Client: The target is a bacterial DUF1643 domain-containing protein.

Target sequence: MKSHWLYSKTSDNKARFLLGEKGNKTLICIGINPSTAEPDNLDRTLTVVKRFSRDLKYNSWLMLNVYPQRATNPNNLDLEINSEYHFENLKQIETFLKTGKFDIWAAWGTNISKRKYLFSCLKDIVSITKKHSINWHTIGKKSKEGHPHHPLYLDKKLGLDSFDIKEYLQKNIKKS

Starting minibinder: MTIIEELPEEYREQLRQQFGGLGIEETEDGLTVIVPADFEDPEDFFFELSRKFELDVESLERNGKEYLRVIIRRQ

Predicted structure:
Amino acid sequence: MKSHWLYSKTSDNKARFLLGEKGNKTLICIGINPSTAEPDNLDRTLTVVKRFSRDLKYNSWLMLNVYPQRATNPNNLDLEINSEYHFENLKQIETFLKTGKFDIWAAWGTNISKRKYLFSCLKDIVSITKKHSINWHTIGKKSKEGHPHHPLYLDKKLGLDSFDIKEYLQKNIKKS
Amino acid sequence: MTIIEELPEEYREQLRQQFGGLGIEETEDGLTVIVPADFEDPEDFFFELSRKFELDVESLERNGKEYLRVIIRRQ
Repeated sequence: MKSHWLYSKTSDNKARFLLGEKGNKTLICIGINPSTAEPDNLDRTLTVVKRFSRDLKYNSWLMLNVYPQRATNPNNLDLEINSEYHFENLKQIETFLKTGKFDIWAAWGTNISKRKYLFSCLKDIVSITKKHSINWHTIGKKSKEGHPHHPLYLDKKLGLDSFDIKEYLQKNIKKS
Repeated sequence: MTIIEELPEEYREQLRQQFGGLGIEETEDGLTVIVPADFEDPEDFFFELSRKFELDVESLERNGKEYLRVIIRRQ
């Protein structure tokens, strides 16, 4: 049987671009950066993402990230951007988005501010999504600065709310 | 030994400083902390904590303001 996993990473496993489970109704979650999860060994965050997708009546889920470097603590993200990581992340994201119409759940948290390059990376991702059939959402309340919360901090009974990604980026452009 | 006693000291101090006035309830198998729904989390704090414990979150409202009830349990 062919794998039901969506999975893409660097050969040295220092970056992950895609992790999810295939299906015909996919919820895409965008976090800040990947931690340790891999097929058949999901971490706590992706267990929550999978549960939300099932409860919201999707049969597929995909975790994407603003920046693809694996780090369990975002404070350990490199101080300088790895341009090859970012370029490949954009390529992998766009290649997937070409396959259909998707709902995106923004979930990167306040750690988007940990490195100046993270907002620039997000801007590039959003630019790609403008070319495709994408509906932007959040779950739950946002931080004081308007950042969508990380999946671990969400009440399980909540559902998707509309998210004005354009307004969000405009508010945060001068802070990058 | 309680969950709060198992936490590193820096995490206990952060709980007291950020959340102590809202509510901390300790039980035999769990710890509950209430934070404002718009908190400027130390997401690092919750990430590190989630490596050792199961976290669960519920929304609640008190006096017209929204909060998160964070439930920390042994795995």

Consultant: All structures and changes in binding here are computed predictions, unconfirmed by measurement.

Client: The first variant is P42I/F47I/E54D. In the binder's second helix, Pro42 has no steady contact and Phe47 rests on target His150 and Leu152. Glu54, in the third strand, grazes target Arg44.

Consultant: The modelled interaction gets stronger, and this becomes the incumbent. Ile47 keeps only His150, while the other two mutations change little locally. Binder Glu43 gains target Thr110 and His150, and binder Leu68 gains Tyr153, although the loop at 37 and 38 loses contacts. That rearrangement may help, but no single mutation can take credit.

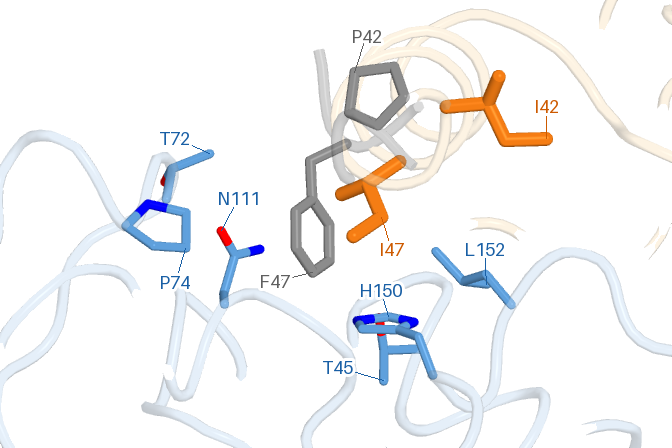
F47I and P42I near target His150 and Leu152, with old side chains gray, new ones orange and target residues blue. Each close-up shows one of several predicted models, with close polar atoms joined by dashes; the text counts only contacts that most of the models share.

Client: What about V57N? Val57, in the third strand, lies against target Tyr153 and Leu154.

Consultant: The predicted loss is large, and no reliable binding arrangement emerges. A polar amide probably suits this hydrophobic patch poorly.

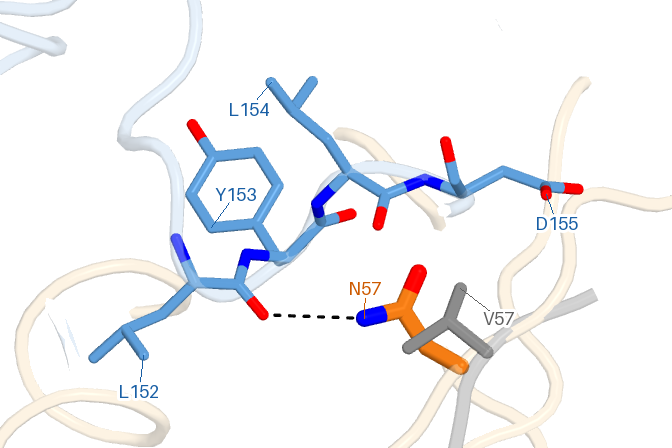
V57N with target Tyr153 and Leu154.

Client: F46W/V57S/E58L changes that valine too, along with helical Phe46, which touches target Tyr153, and Glu58, which brushes target Asp155.

Consultant: It is predicted to impair binding. Trp46 retains Tyr153, and Ser57 hydrogen-bonds to the backbone of Tyr153 and Leu154. Those bonds may not repay the lost valine packing, though the other mutations could contribute.

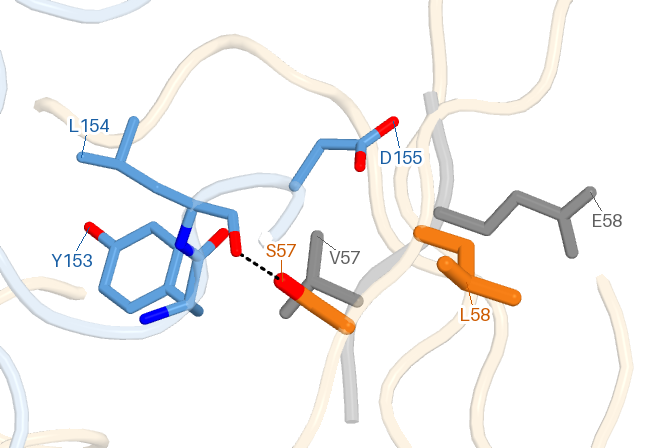
V57S and E58L with target Tyr153, Leu154 and Asp155.

Client: And F39S? In the incumbent, this loop phenylalanine has no lasting target contact.

Consultant: The modelled interaction gets weaker. Ser39 skims target Tyr153 and binder Glu40 gains contacts, but binder Val57 loses Tyr153 and Glu43 loses its bond to target Asn111. Phe39 may support the interface indirectly by shaping the loop.

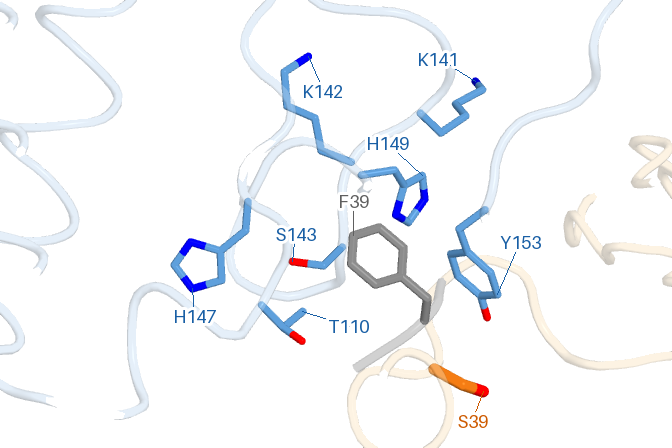
F39S with target Thr110, Ser143 and Tyr153.

Client: I24L/A37Y alters the first strand and a loop. Neither original residue steadily touches the target.

Consultant: This gives a predicted gain, and both mutations are kept. Tyr37 lies against target Lys141 and His149, while Leu24 makes no steady contact. The ring plausibly reaches surface that alanine cannot, although it is not tested alone.

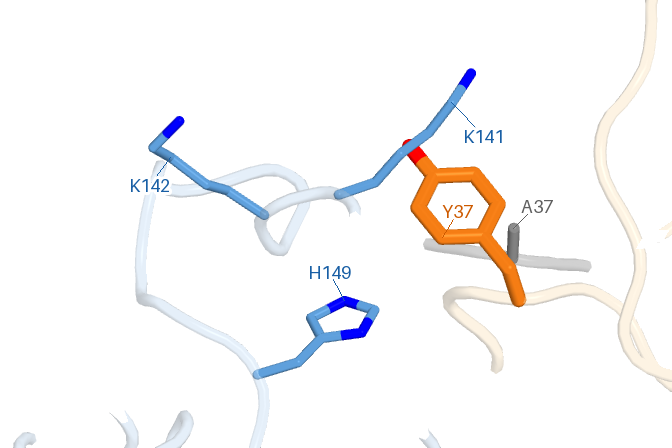
A37Y with target Lys141 and His149.

Client: How does F46Y/D56E/Q75N fare? Phe46 sits on target Leu152 and Tyr153, Asp56 in the third strand has no stable partner, and terminal Gln75 grazes target Arg44.

Consultant: The modelled interaction gets much weaker. Tyr46 keeps both neighbours, Asn75 still grazes Arg44, and Glu56 adds a salt bridge to target Lys156, so the contacts do not explain it. Burying the new hydroxyl is one possible cost.

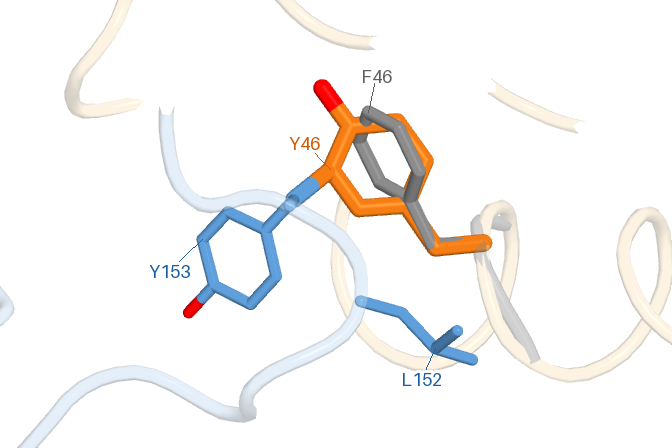
F46Y with target Leu152 and Tyr153.

Client: F46I/D54E/D56E revisits two of those positions and changes Asp54, now salt-bridged to target Arg44.

Consultant: Binding is predicted to suffer. Glu54 keeps the bridge and Glu56 again pairs with Lys156, but Ile46 loses Tyr153 and hardly reaches Leu152. Lost aromatic packing is a likely cause, though both this variant and the previous one carry D56E.

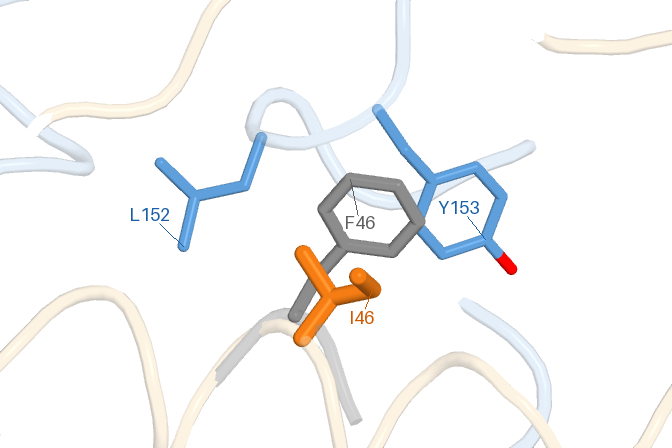
F46I with target Leu152 and Tyr153.

Client: What does L55F do? Leu55, in the third strand, has no consistent target contact.

Consultant: It is predicted to improve binding and joins the incumbent. Phe55 packs against target Arg44 and Leu152, and its backbone hydrogen-bonds to Arg44. Binder Asp38 also gains a salt bridge to target Lys144. The larger ring probably fills space that leucine leaves open.

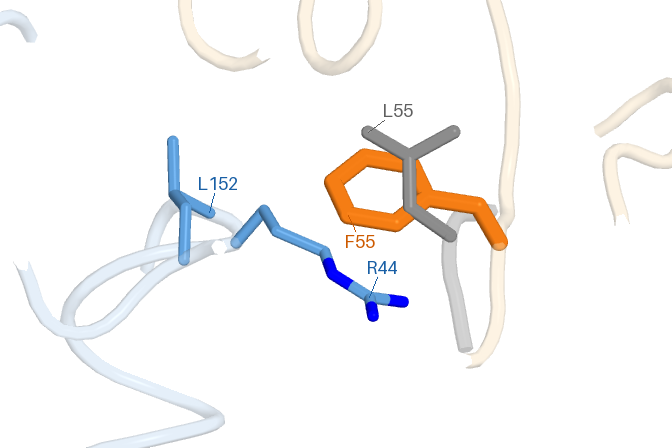
L55F with target Arg44 and Leu152.

Client: And E43V? Helical Glu43 touches target Gly109, Asn111, His150 and Tyr153, and hydrogen-bonds to Thr110 and Asn111.

Consultant: Predicted binding is essentially unchanged, so the incumbent stays. Val43 keeps His150 and Tyr153 without the hydrogen bonds. Perhaps those bonds only just repay the cost of stripping water from glutamate.

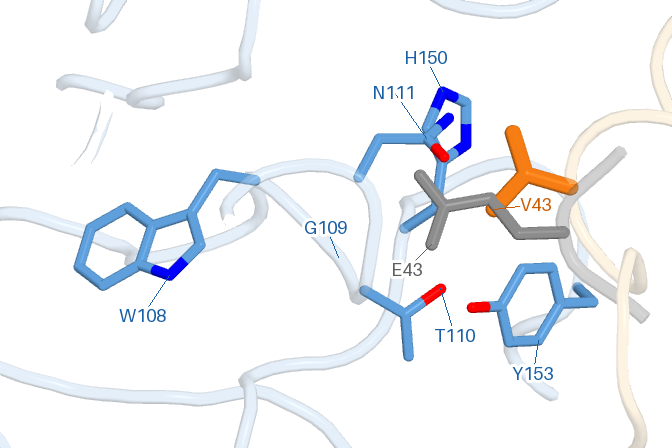
E43V with target Thr110, Asn111, His150 and Tyr153.

Client: Consider I47V/V57I/S59L. Ile47 now touches target Pro74, Val57 meets Tyr153, and Ser59, in the third strand, packs against target Asp155 and bonds to it through its backbone.

Consultant: A large loss is predicted, and the binder shifts. Val47 only grazes target Leu152, Ile57 spans Tyr153 to Asp155, and Leu59 keeps just the backbone bond. Extra bulk on the strand may displace the binder, but the mutations are not separated.

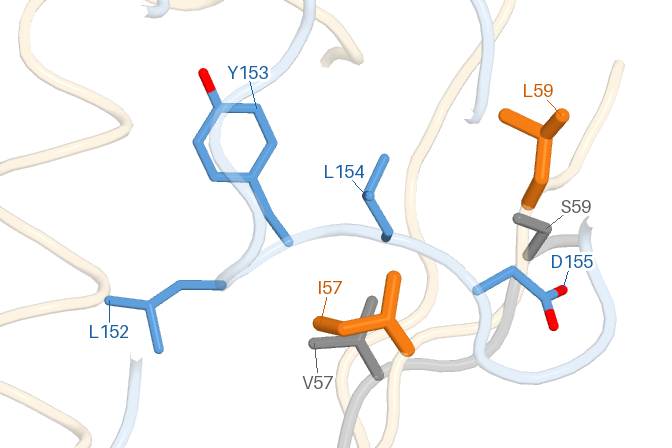
V57I and S59L with target Tyr153, Leu154 and Asp155.

Client: In Y37D/F55Q/V57K, the old tyrosine packs and hydrogen-bonds with target Lys141 and His149, the phenylalanine meets Arg44 and Leu152, and the valine meets Tyr153.

Consultant: The modelled interaction weakens sharply, with a shifted pose. Asp37 forms a salt bridge to Lys141 and Lys57 still touches Tyr153, but Gln55 holds nothing steadily. Polar side chains apparently cannot replace this much hydrophobic packing.

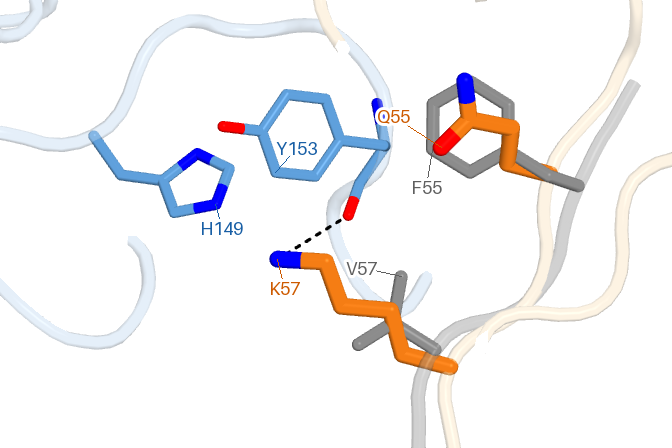
V57K and F55Q with target His149 and Tyr153, the binders superimposed.

Client: What about D38H/E58A/E66A? Loop Asp38 pairs with target Lys144, Glu58 brushes Asp155, and Glu66, in the fourth strand, pairs with target Lys141.

Consultant: It is predicted to impair binding severely. The binder sits differently, with His38 and Ala66 lacking steady contacts and Ala58 skimming target Thr110 and Asn111. The two salt bridges may help set its orientation.

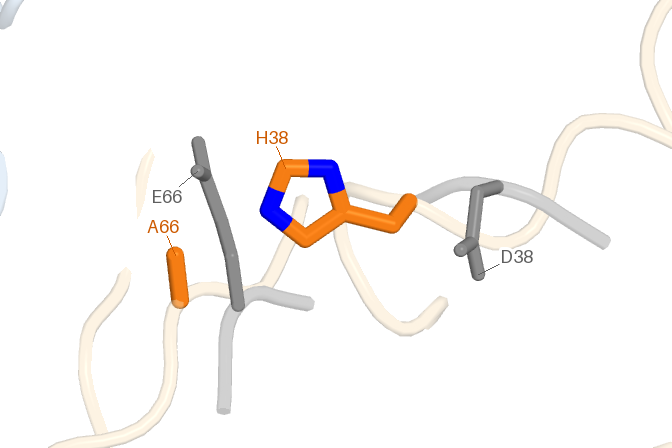
E66A and D38H, with the binders superimposed.

Client: D38E/E43I/L68T changes that same aspartate, the glutamate bonded to target Thr110 and Asn111, and fourth-strand Leu68, which rests on target Tyr153.

Consultant: This brings a large predicted loss, with no dependable placement. Since valine is tolerated at 43, suspicion leans toward the longer acid at 38 or the smaller, polar Thr68, without clearing isoleucine.

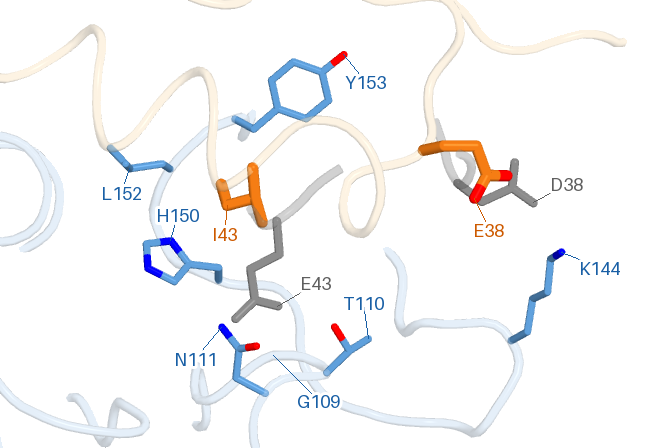
E43I and D38E with target Thr110, Lys144, His150 and Tyr153.

Client: And E66L alone? Glu66 both packs against target Lys141 and forms a salt bridge with it.

Consultant: The modelled interaction gets far weaker. The binder adopts another pose, with Leu66 against target Thr72. This single mutation suggests that the charge pair anchors the binder in a way a hydrophobic side chain cannot.

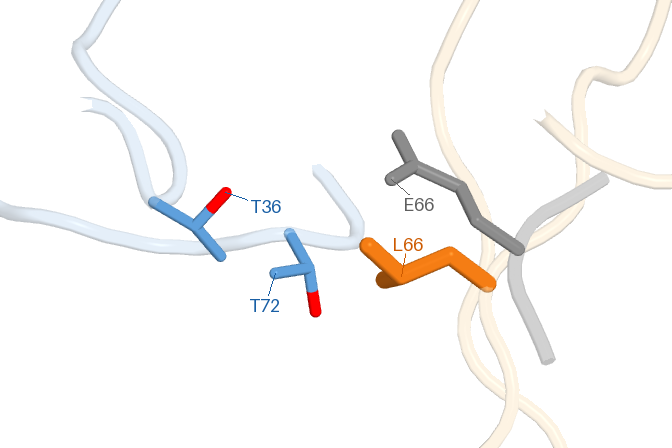
E66L with target Thr36 and Thr72, the binders superimposed.

Client: How about D38W/R51S/F55D? Asp38 pairs with target Lys144, helical Arg51 grazes Thr72, and Phe55 covers Arg44 and Leu152.

Consultant: Predicted binding falls steeply, and the binder cannot be placed with confidence. Losing both a salt bridge and the ring's packing is a plausible cause, even though aspartate could in principle pair with Arg44.

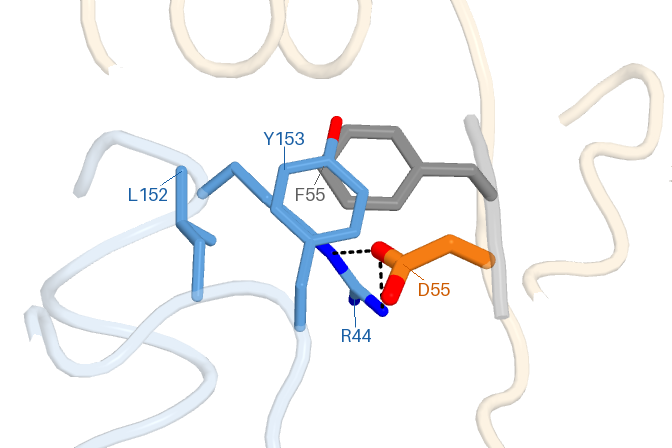
F55D with target Arg44, Leu152 and Tyr153.

Client: E43N/S50E/F55M replaces the glutamate beside target Thr110, plus helical Ser50 and strand Phe55, which both touch target Arg44 and Leu152.

Consultant: The predicted loss is large, and no trustworthy pose remains to inspect. Glutamate may crowd the space serine occupies, and methionine lacks a flat ring, but the individual effects are unknown.

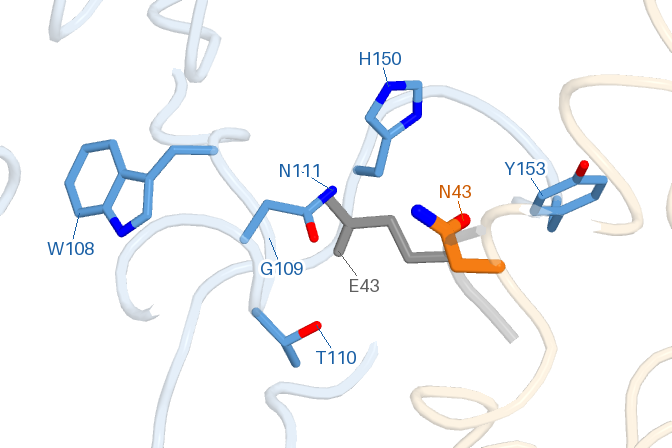
E43N with target Thr110, Asn111 and His150.

Client: And Y11V/G30E/R51K? Tyr11 in the first helix and Gly30 in a loop have no steady contacts, while Arg51 just reaches target Thr72.

Consultant: The modelled interaction gets stronger, and all three are kept. None of the new residues steadily touches the target. Binder Asp38 trades its salt bridge for a bond to the Lys144 backbone and packing on Ser143, while Glu43 leaves Asn111 and settles against Thr110. These changes do not clearly explain the gain.

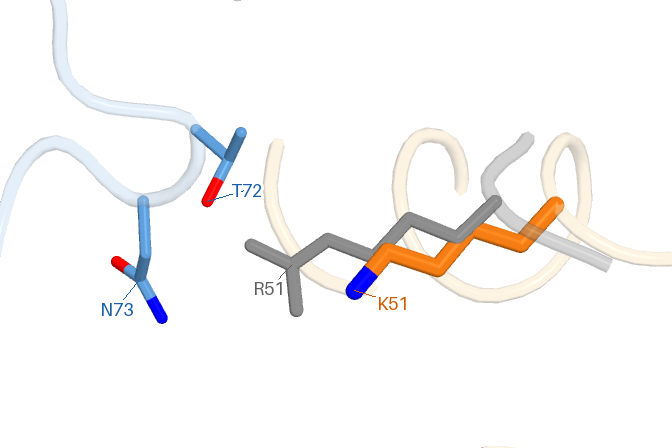
R51K with target Thr72 and Asn73.

Client: Which design is best overall?

Consultant: This last incumbent, carrying Y11V/I24L/G30E/A37Y/P42I/F47I/R51K/E54D/L55F. It is predicted to bind far better than the start, with a confidently modelled interface.

Final sequence: MTIIEELPEEVREQLRQQFGGLGLEETEDELTVIVPYDFEDIEDFFIELSKKFDFDVESLERNGKEYLRVIIRRQ

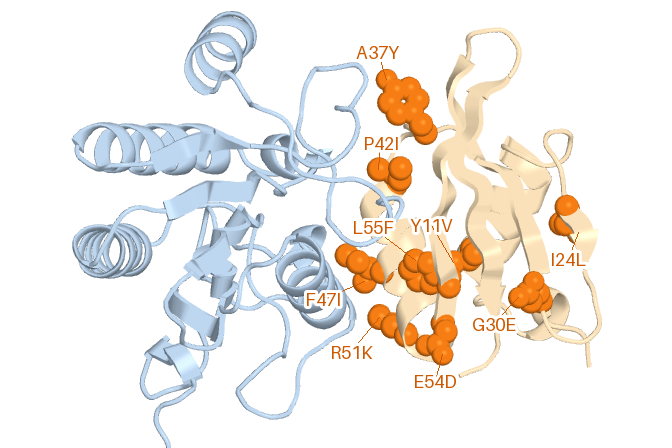
The final complex, with the target pale blue, the binder pale orange and side chains that differ from the start as orange spheres.

Client: What does this target want from a binder?

Consultant: The predictions favor hydrophobic cover over target Leu152, Tyr153 and Leu154: phenylalanine at binder positions 46 and 55 and a compact valine at 57, supported by Ile42 and Leu68. Around that patch, they favor an acid at 66 for target Lys141. The best design also places Asp54 by target Arg44, Asp38 by Lys144 and Tyr37 on His149, with the Ser59 backbone bonded to Asp155. Position 43 accepts glutamate or valine, and Phe39 seems worth keeping despite lacking steady contact.

The predictions disfavor polar residues at 57 and removing the charge at 66. Replacing Phe46, Phe55 or Asp38 also looks risky, though that evidence comes from combined mutations. A new salt bridge or hydrogen bond should not be expected to make up for lost packing.